# Antibody variants against Sm protein F

The target is eukaryotic Sm protein F: MATIPVNPKPFLNNLTGKPVIVKLKWGMEYKGYLVSVDSYMNLQLANTEEYIEGQFTGNLGEILISQVLFHCLYL

The starting antibody Fv, numbered sequentially along each chain: VH: QVQLQQSGPRLVRPSQTLSLTCAISGDTSGFSLYWWSWIRQSPSRGLEWLGRTRSMGRQYNYYAVSVKSRITVNPDTSRNQFTLQLNSVTPEDTALYYCARLLGFIILLGSGEYWGQGTLVTVSS VL: QSALTQPASVSGSPGQSITISCTGTSSDVGGDYFVSWYQQHPDKAPKVLLYDFSRRASGVSSRFSGSKSGNTASLTISGLQAEDQADYHCSSIHDDGLLVFGGGTKLTVL

Predicted structure:
Amino acid sequence: MATIPVNPKPFLNNLTGKPVIVKLKWGMEYKGYLVSVDSYMNLQLANTEEYIEGQFTGNLGEILISQVLFHCLYL
Amino acid sequence: QVQLQQSGPRLVRPSQTLSLTCAISGDTSGFSLYWWSWIRQSPSRGLEWLGRTRSMGRQYNYYAVSVKSRITVNPDTSRNQFTLQLNSVTPEDTALYYCARLLGFIILLGSGEYWGQGTLVTVSS
Amino acid sequence: QSALTQPASVSGSPGQSITISCTGTSSDVGGDYFVSWYQQHPDKAPKVLLYDFSRRASGVSSRFSGSKSGNTASLTISGLQAEDQADYHCSSIHDDGLLVFGGGTKLTVL
Repeated sequence: MATIPVNPKPFLNNLTGKPVIVKLKWGMEYKGYLVSVDSYMNLQLANTEEYIEGQFTGNLGEILISQVLFHCLYL
Repeated sequence: QVQLQQSGPRLVRPSQTLSLTCAISGDTSGFSLYWWSWIRQSPSRGLEWLGRTRSMGRQYNYYAVSVKSRITVNPDTSRNQFTLQLNSVTPEDTALYYCARLLGFIILLGSGEYWGQGTLVTVSS
Repeated sequence: QSALTQPASVSGSPGQSITISCTGTSSDVGGDYFVSWYQQHPDKAPKVLLYDFSRRASGVSSRFSGSKSGNTASLTISGLQAEDQADYHCSSIHDDGLLVFGGGTKLTVL
């Protein structure tokens, strides 16, 4: 599990193009490829799978996730 | 594009149930991917979000604390519509009611926000 | 449930810039929240201008911009035009998934 560094923008930019798992505060998880990170640390994912309480609910395709939501980012 | 069309009674007696329907037309693909909301507006309280529903995998609901004991919002994926039921209404529930697909924390790329035309519901004897 | 505070009214002249504030508590604006701004003309449904504090919705002019500082979100309208005369609302989605609106601000263009 990767933790958020002191200056997280360079860390997140290094993950661009790689598969990531974004976990939100509400127990939702989004697995997809990190396409971009904006200046507010919002994440754009592609080919995104949604998991709610461990259960796959569907493929959302390409999404934008607000930075303020996530607790953890893996991979 | 997406269009939201509201229907339902415009006059409701106190203690009865307010029921409204919002039908989605145009690009209805992915109805289950989105959250669908009800909002009302009155001069005294302004805009009030009442709740939202989503039917992906199973039904998920969030309701405003002020109405949580009286509200039910249900999706109907087969008809591309969703409903509001507000029980035990009082004159304080008189408002202009909107349905909407609101933007939120998770935004499907290329999606947008849409609102219904509004339905003025009067609660009186 | 927390309320978002907006000024009741603001005014400006064509060509000027104006700013409308939306102030909450750390549980409304300053924390892990999603803030949106809406424009509402008379007898019309609200129309989203900005979401996530500062992102413009599709088709919204770059004259509309947003920012956040502490517990206050701000909508700025530059190059004010007559058609900007409307009501403006902020909203916040909290980390419990509930949404609240501000009281609204009437913008008059003089």

All structures and binding outcomes here are computed predictions that only experiments could confirm.

1. What happens with heavy Arg54→Glu in CDR-H2 and heavy Phe105→Leu in CDR-H3? The candidate ranks worse than the start. Heavy Arg54 forms a salt bridge with target Glu50, whereas the like-charged glutamate finds no steady partner. Heavy Leu105 keeps the backbone hydrogen bond to target Ser66 but loses the ring's contact with target Trp26. The pose also shifts, and heavy Met56 leaves target Thr57, Gly58 and Leu60. Either change could be responsible.

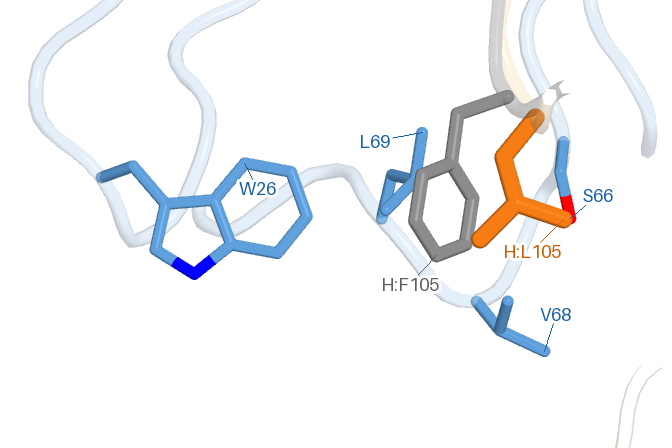
Heavy Phe105→Leu, with the old side chain gray, the new one orange, and target Trp26, Ser66, Val68 and Leu69 blue. Only one of the repeated predictions is pictured each time, with dashes for its possible hydrogen bonds; only those that persist from model to model count as bonds in the text.

2. How does heavy Ile107→Leu in CDR-H3 fare? It ranks about the same, so the start remains the best design so far. Both isomers rest against target Leu64 and form a backbone hydrogen bond with it, which suggests that their branching matters little here.

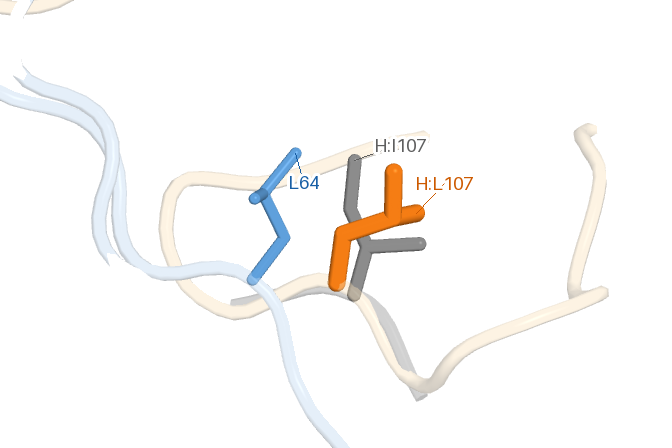
Heavy Ile107→Leu beside target Leu64.

3. What about light Ile93→Phe in CDR-L3? This candidate ranks better and becomes the best design so far. Neither side chain steadily touches the target, so any effect is presumably indirect. Elsewhere, heavy Leu33 meets target Leu60, heavy Met56 meets target Glu50, and heavy Gly57 gains a backbone hydrogen bond with target Thr57. Some packing against target Leu64 disappears, as does the bond from light Asp52 to target Asn42.

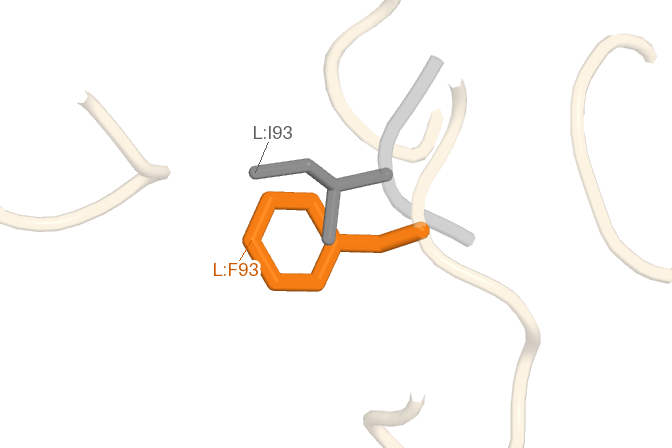
Light Ile93→Phe, with no target residue close enough to draw.

4. Where do heavy Phe105→Ile and Leu108→Arg, both in CDR-H3, leave the design? It ranks worse, and both are dropped. In the best design so far, heavy Phe105 lies against target Leu24, Trp26 and Met28; isoleucine reaches Trp26 and Leu69 instead. Heavy Arg108 trades leucine's contact with target Ile63 for packing and a hydrogen bond at target Leu60, and heavy Gly57 loses its backbone bond. Poorer hydrophobic fit is a plausible cause, but the changes cannot be separated.

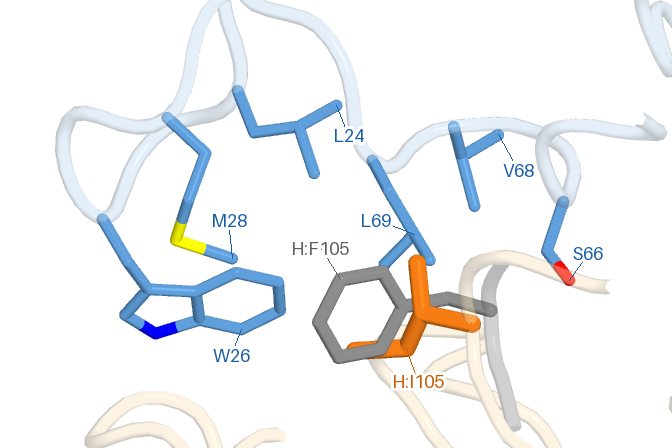
Heavy Phe105→Ile among target Leu24, Trp26, Met28, Ser66, Val68 and Leu69.

5. What does light Phe53→Gln do in CDR-L2? It ranks worse, so phenylalanine stays. The ring has no steady target contact, and glutamine only grazes target Val68. The contacts do not explain this result.

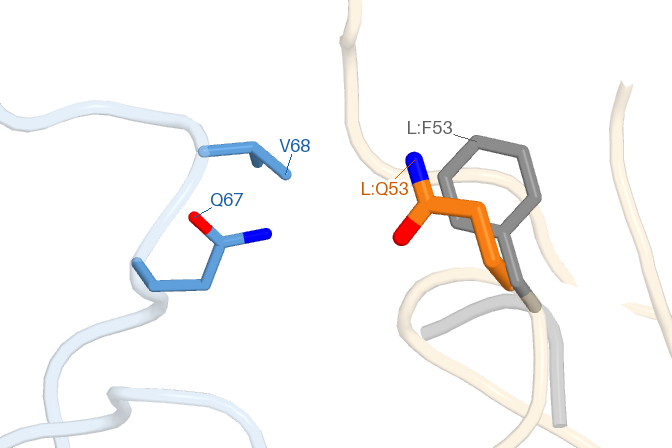
Light Phe53→Gln near target Gln67 and Val68.

6. How do heavy Ile106→Ser and Leu108→His play out in CDR-H3? The pair ranks far worse and is discarded. Heavy Ile106 nestles among target Leu24, Tyr30, Ile63 and Ile65, and heavy Leu108 also covers that Ile63. The candidate cannot be placed reliably on the target, so its contacts are unknown. More polar side chains probably suit this greasy patch poorly, though neither change is tested alone.

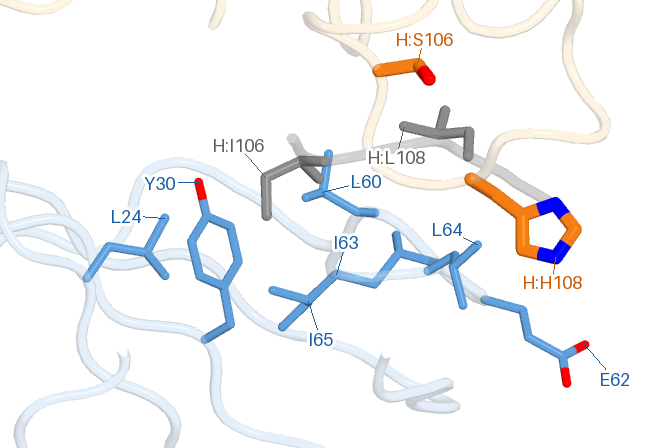
Heavy Ile106→Ser and Leu108→His, laid onto the earlier design's pose near target Leu24, Tyr30, Ile63 and Ile65.

7. What follows from light Arg55→Asn in CDR-L2? The ranking hardly moves, and arginine is retained. Its salt bridge with target Asp38 gives way to faint contact with target Tyr40 and Asn42, suggesting that this charge pair contributes little to predicted binding.

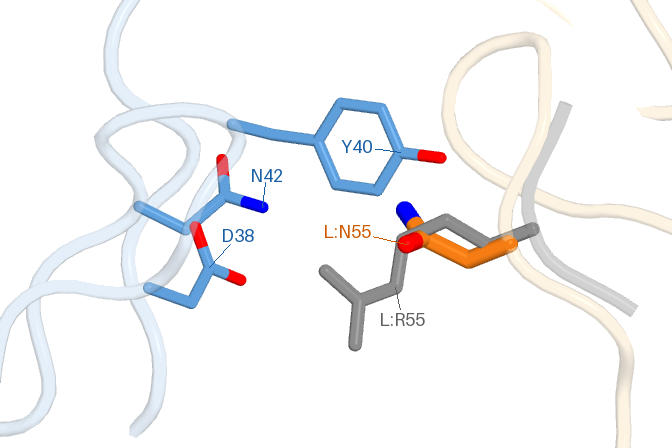
Light Arg55→Asn with target Asp38, Tyr40 and Asn42.

8. What if heavy Leu109→Gly in CDR-H3 accompanies light Tyr33→Trp in CDR-L1? The candidate ranks far worse, and neither is kept. Heavy Leu109 lies against target Glu62 and pairs with its backbone. Light Tyr33 hydrogen-bonds to target Lys25 and touches target Trp26 and Leu69. No trustworthy arrangement emerges for the new complex. Glycine might loosen the loop, or tryptophan might crowd its site, or both.

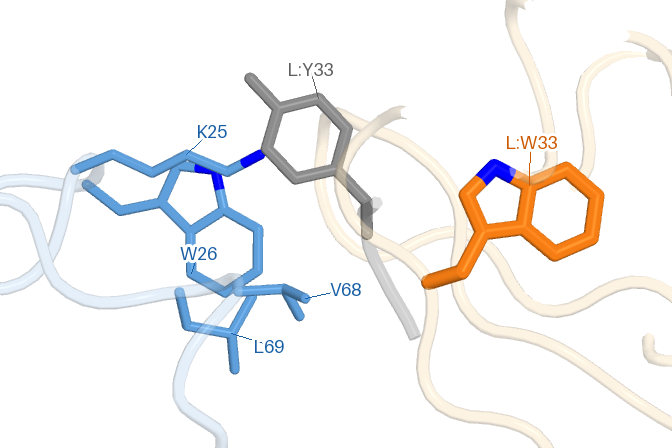
Light Tyr33→Trp with target Lys25, Trp26, Val68 and Leu69.

9. And heavy Leu109→Ile on its own? It ranks level with the best design so far, which keeps leucine. Isoleucine preserves the packing and backbone bond at target Glu62 and also reaches target Gln44 and Ile63. The added contact brings no evident advantage.

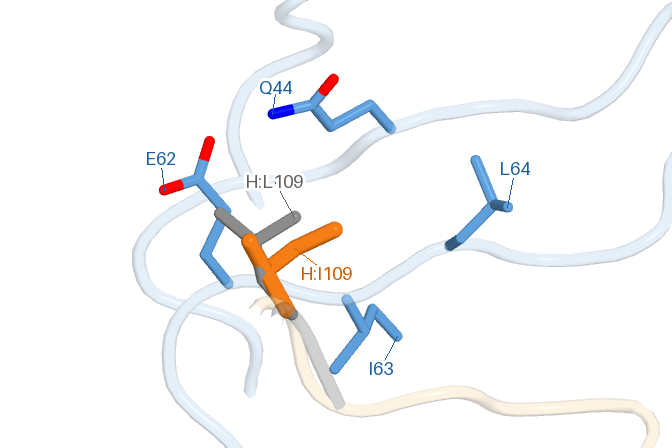
Heavy Leu109→Ile beside target Gln44, Glu62, Ile63 and Leu64.

10. How does light His94→Thr in CDR-L3 compare? The ranking is essentially unchanged, and histidine stays. Either residue only brushes target Trp26, consistent with a peripheral position, although light Arg55 picks up contact with target Tyr40.

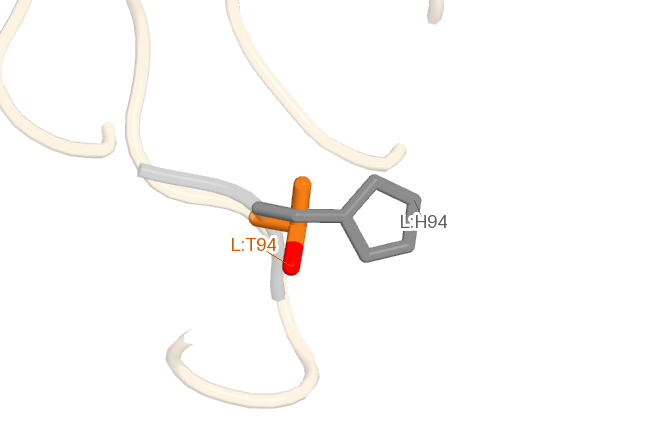
Light His94→Thr, with no target residue near enough to show.

11. What comes of heavy Leu33→Lys in CDR-H1 with light Asp52→Asn in CDR-L2? The candidate ranks better, and both changes join light Phe93 in the best design so far. Heavy Lys33 still lies against target Leu60 and adds a hydrogen bond to the backbone of target Asn59, as its long hydrocarbon stem and amino tip allow. Light residue 52 switches its hydrogen bond from target Ser66 to Asn42, and light Asp95 gains a backbone hydrogen bond with target Lys25. This comparison cannot divide the credit.

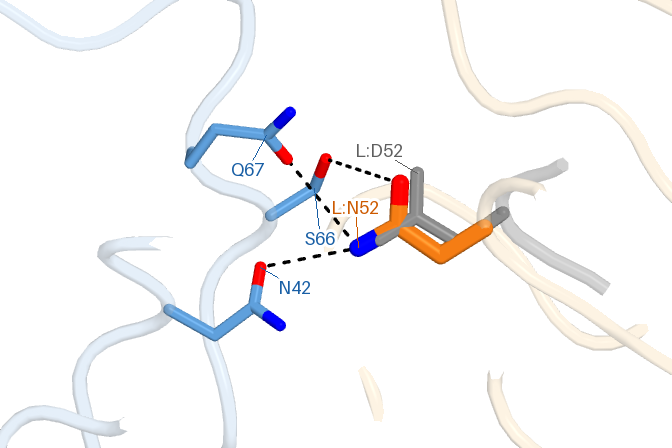
Light Asp52→Asn with target Asn42, Ser66 and Gln67.

12. Where does heavy Leu109→Pro land? It ranks worse and is set aside. Proline still touches target Glu62 but loses the backbone hydrogen bond that leucine and isoleucine both make, plausibly because it has no amide hydrogen and constrains the chain. Heavy Leu108 also leaves target Ile63, and the bonds to target Asn59 and from light Asp95 to target Lys25 vanish.

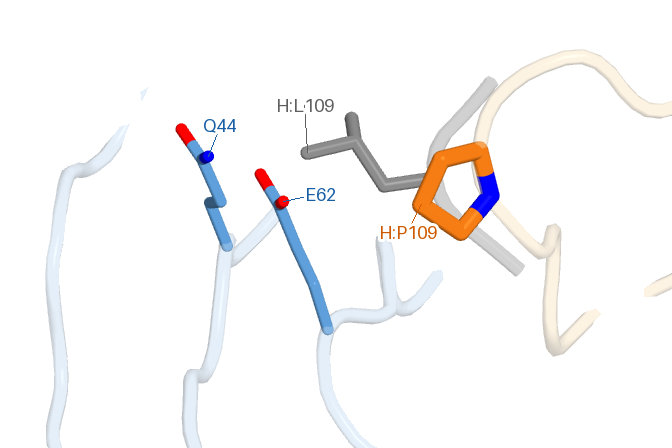
Heavy Leu109→Pro beside target Gln44 and Glu62.

13. What happens when light Asn52→Asp is paired with light His94→Thr? Together they rank worse, so neither is adopted. Light Asp52 returns from target Asn42 to Ser66, while light Thr94, like histidine, just skims target Trp26. Heavy Lys33 loses its bond to target Asn59, and light Tyr33 leaves target Leu69. Because the threonine was neutral earlier, aspartate is the likelier cause, though that test used a different background.

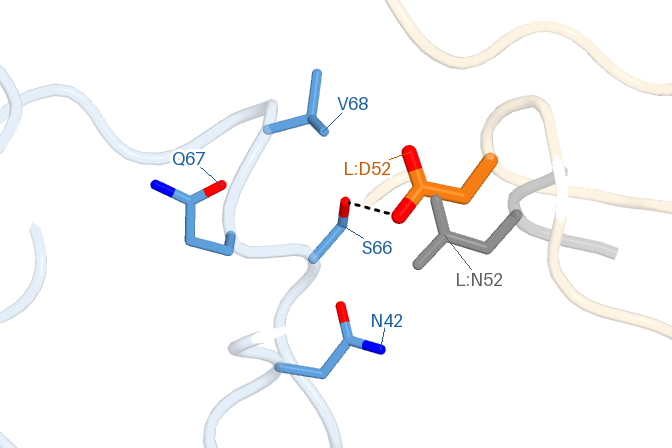
Light Asn52→Asp with target Asn42, Ser66, Gln67 and Val68.

14. What is the effect of heavy Tyr60→Arg in CDR-H2? The two designs rank about equally, and tyrosine remains. Arginine keeps the contact with target Ile52 and exchanges packing against target Thr57 for a hydrogen bond to target Gln55, apparently an even trade.

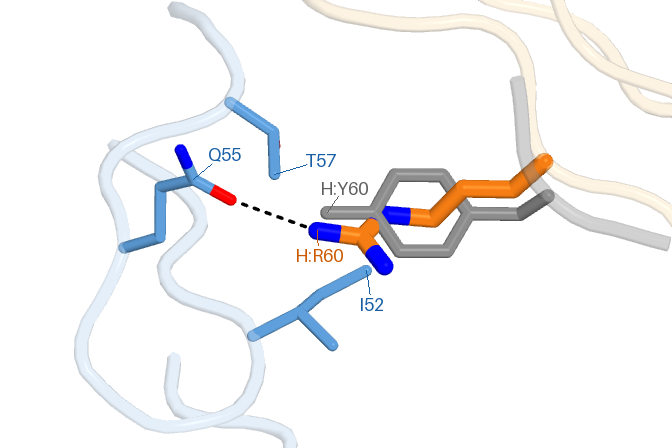
Heavy Tyr60→Arg near target Ile52, Gln55 and Thr57.

15. How about light Asp95→Glu in CDR-L3? It ranks much the same and is not carried forward. With the longer acid, the backbone hydrogen bond to target Trp26 survives while the one to target Lys25 goes, so the latter appears dispensable.

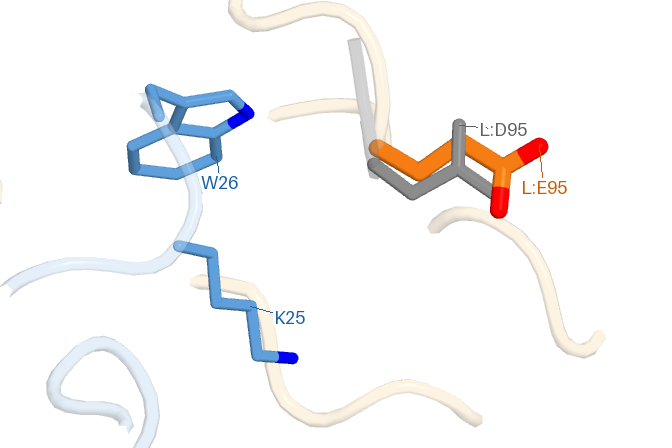
Light Asp95→Glu beside target Lys25 and Trp26.

16. What does heavy Gly57→His bring to CDR-H2? The candidate ranks worse, leaving glycine in place. Glycine pairs with the backbone of target Thr57, whereas histidine makes no lasting contact. Heavy Met56 also loses target Glu50, and heavy Tyr60 loses target Thr57. Glycine's small size and flexibility may let the loop settle against this strand.

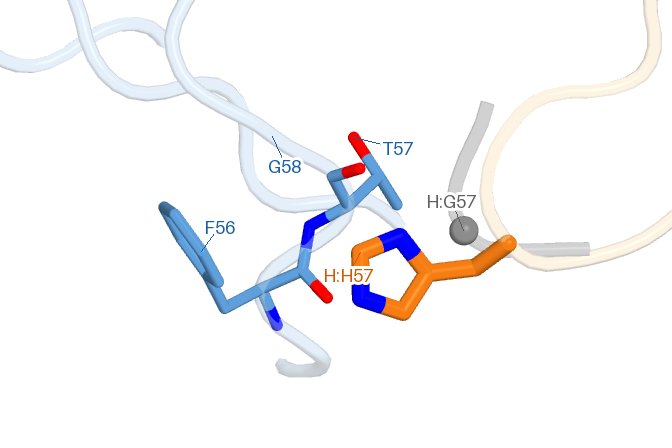
Heavy Gly57→His near target Phe56, Thr57 and Gly58.

The best design overall is candidate 11, carrying heavy Leu33→Lys, light Asp52→Asn and light Ile93→Phe. It ranks far better than the start, and its interface is predicted with moderate confidence.

Its sequence: VH: QVQLQQSGPRLVRPSQTLSLTCAISGDTSGFSKYWWSWIRQSPSRGLEWLGRTRSMGRQYNYYAVSVKSRITVNPDTSRNQFTLQLNSVTPEDTALYYCARLLGFIILLGSGEYWGQGTLVTVSS VL: QSALTQPASVSGSPGQSITISCTGTSSDVGGDYFVSWYQQHPDKAPKVLLYNFSRRASGVSSRFSGSKSGNTASLTISGLQAEDQADYHCSSFHDDGLLVFGGGTKLTVL

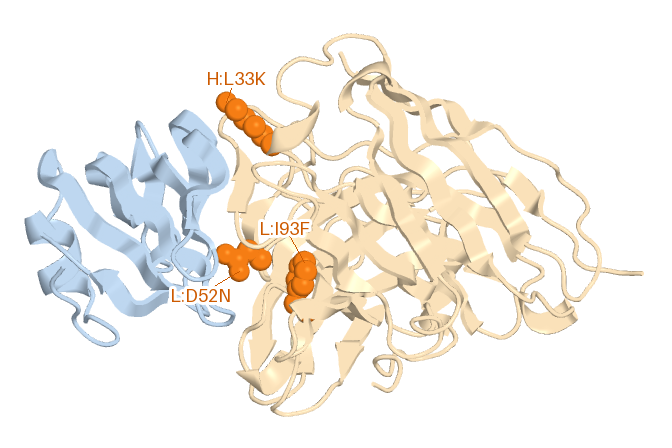
The whole final complex, with the target pale blue, the binder pale orange and the side chains that differ from the start as orange spheres.

For this target, the predictions favor a hydrophobic CDR-H3 in which heavy residues 105, 107 and 109 pair with the backbones of target Ser66, Leu64 and Glu62. They favor aromatic heavy Phe105 against target Trp26 and aliphatic heavy Ile106 and Leu108 around target Ile63, although that evidence comes from paired changes. Leucine or isoleucine serves at heavy 107 and 109.

Around this core, they favor glycine at heavy 57 and phenylalanine at light 53 and 93, even though neither ring steadily touches the target. Less certainly, they favor heavy Lys33 together with neutral light Asn52, positive heavy Arg54 opposite target Glu50, and light Tyr33 beside target Lys25. Heavy 60 and light 55, 94 and 95 tolerate the single changes tried. The predictions argue against proline at heavy 109, histidine at heavy 57, polar replacements at heavy 106 and 108 together, and heavy Gly109 combined with light Trp33.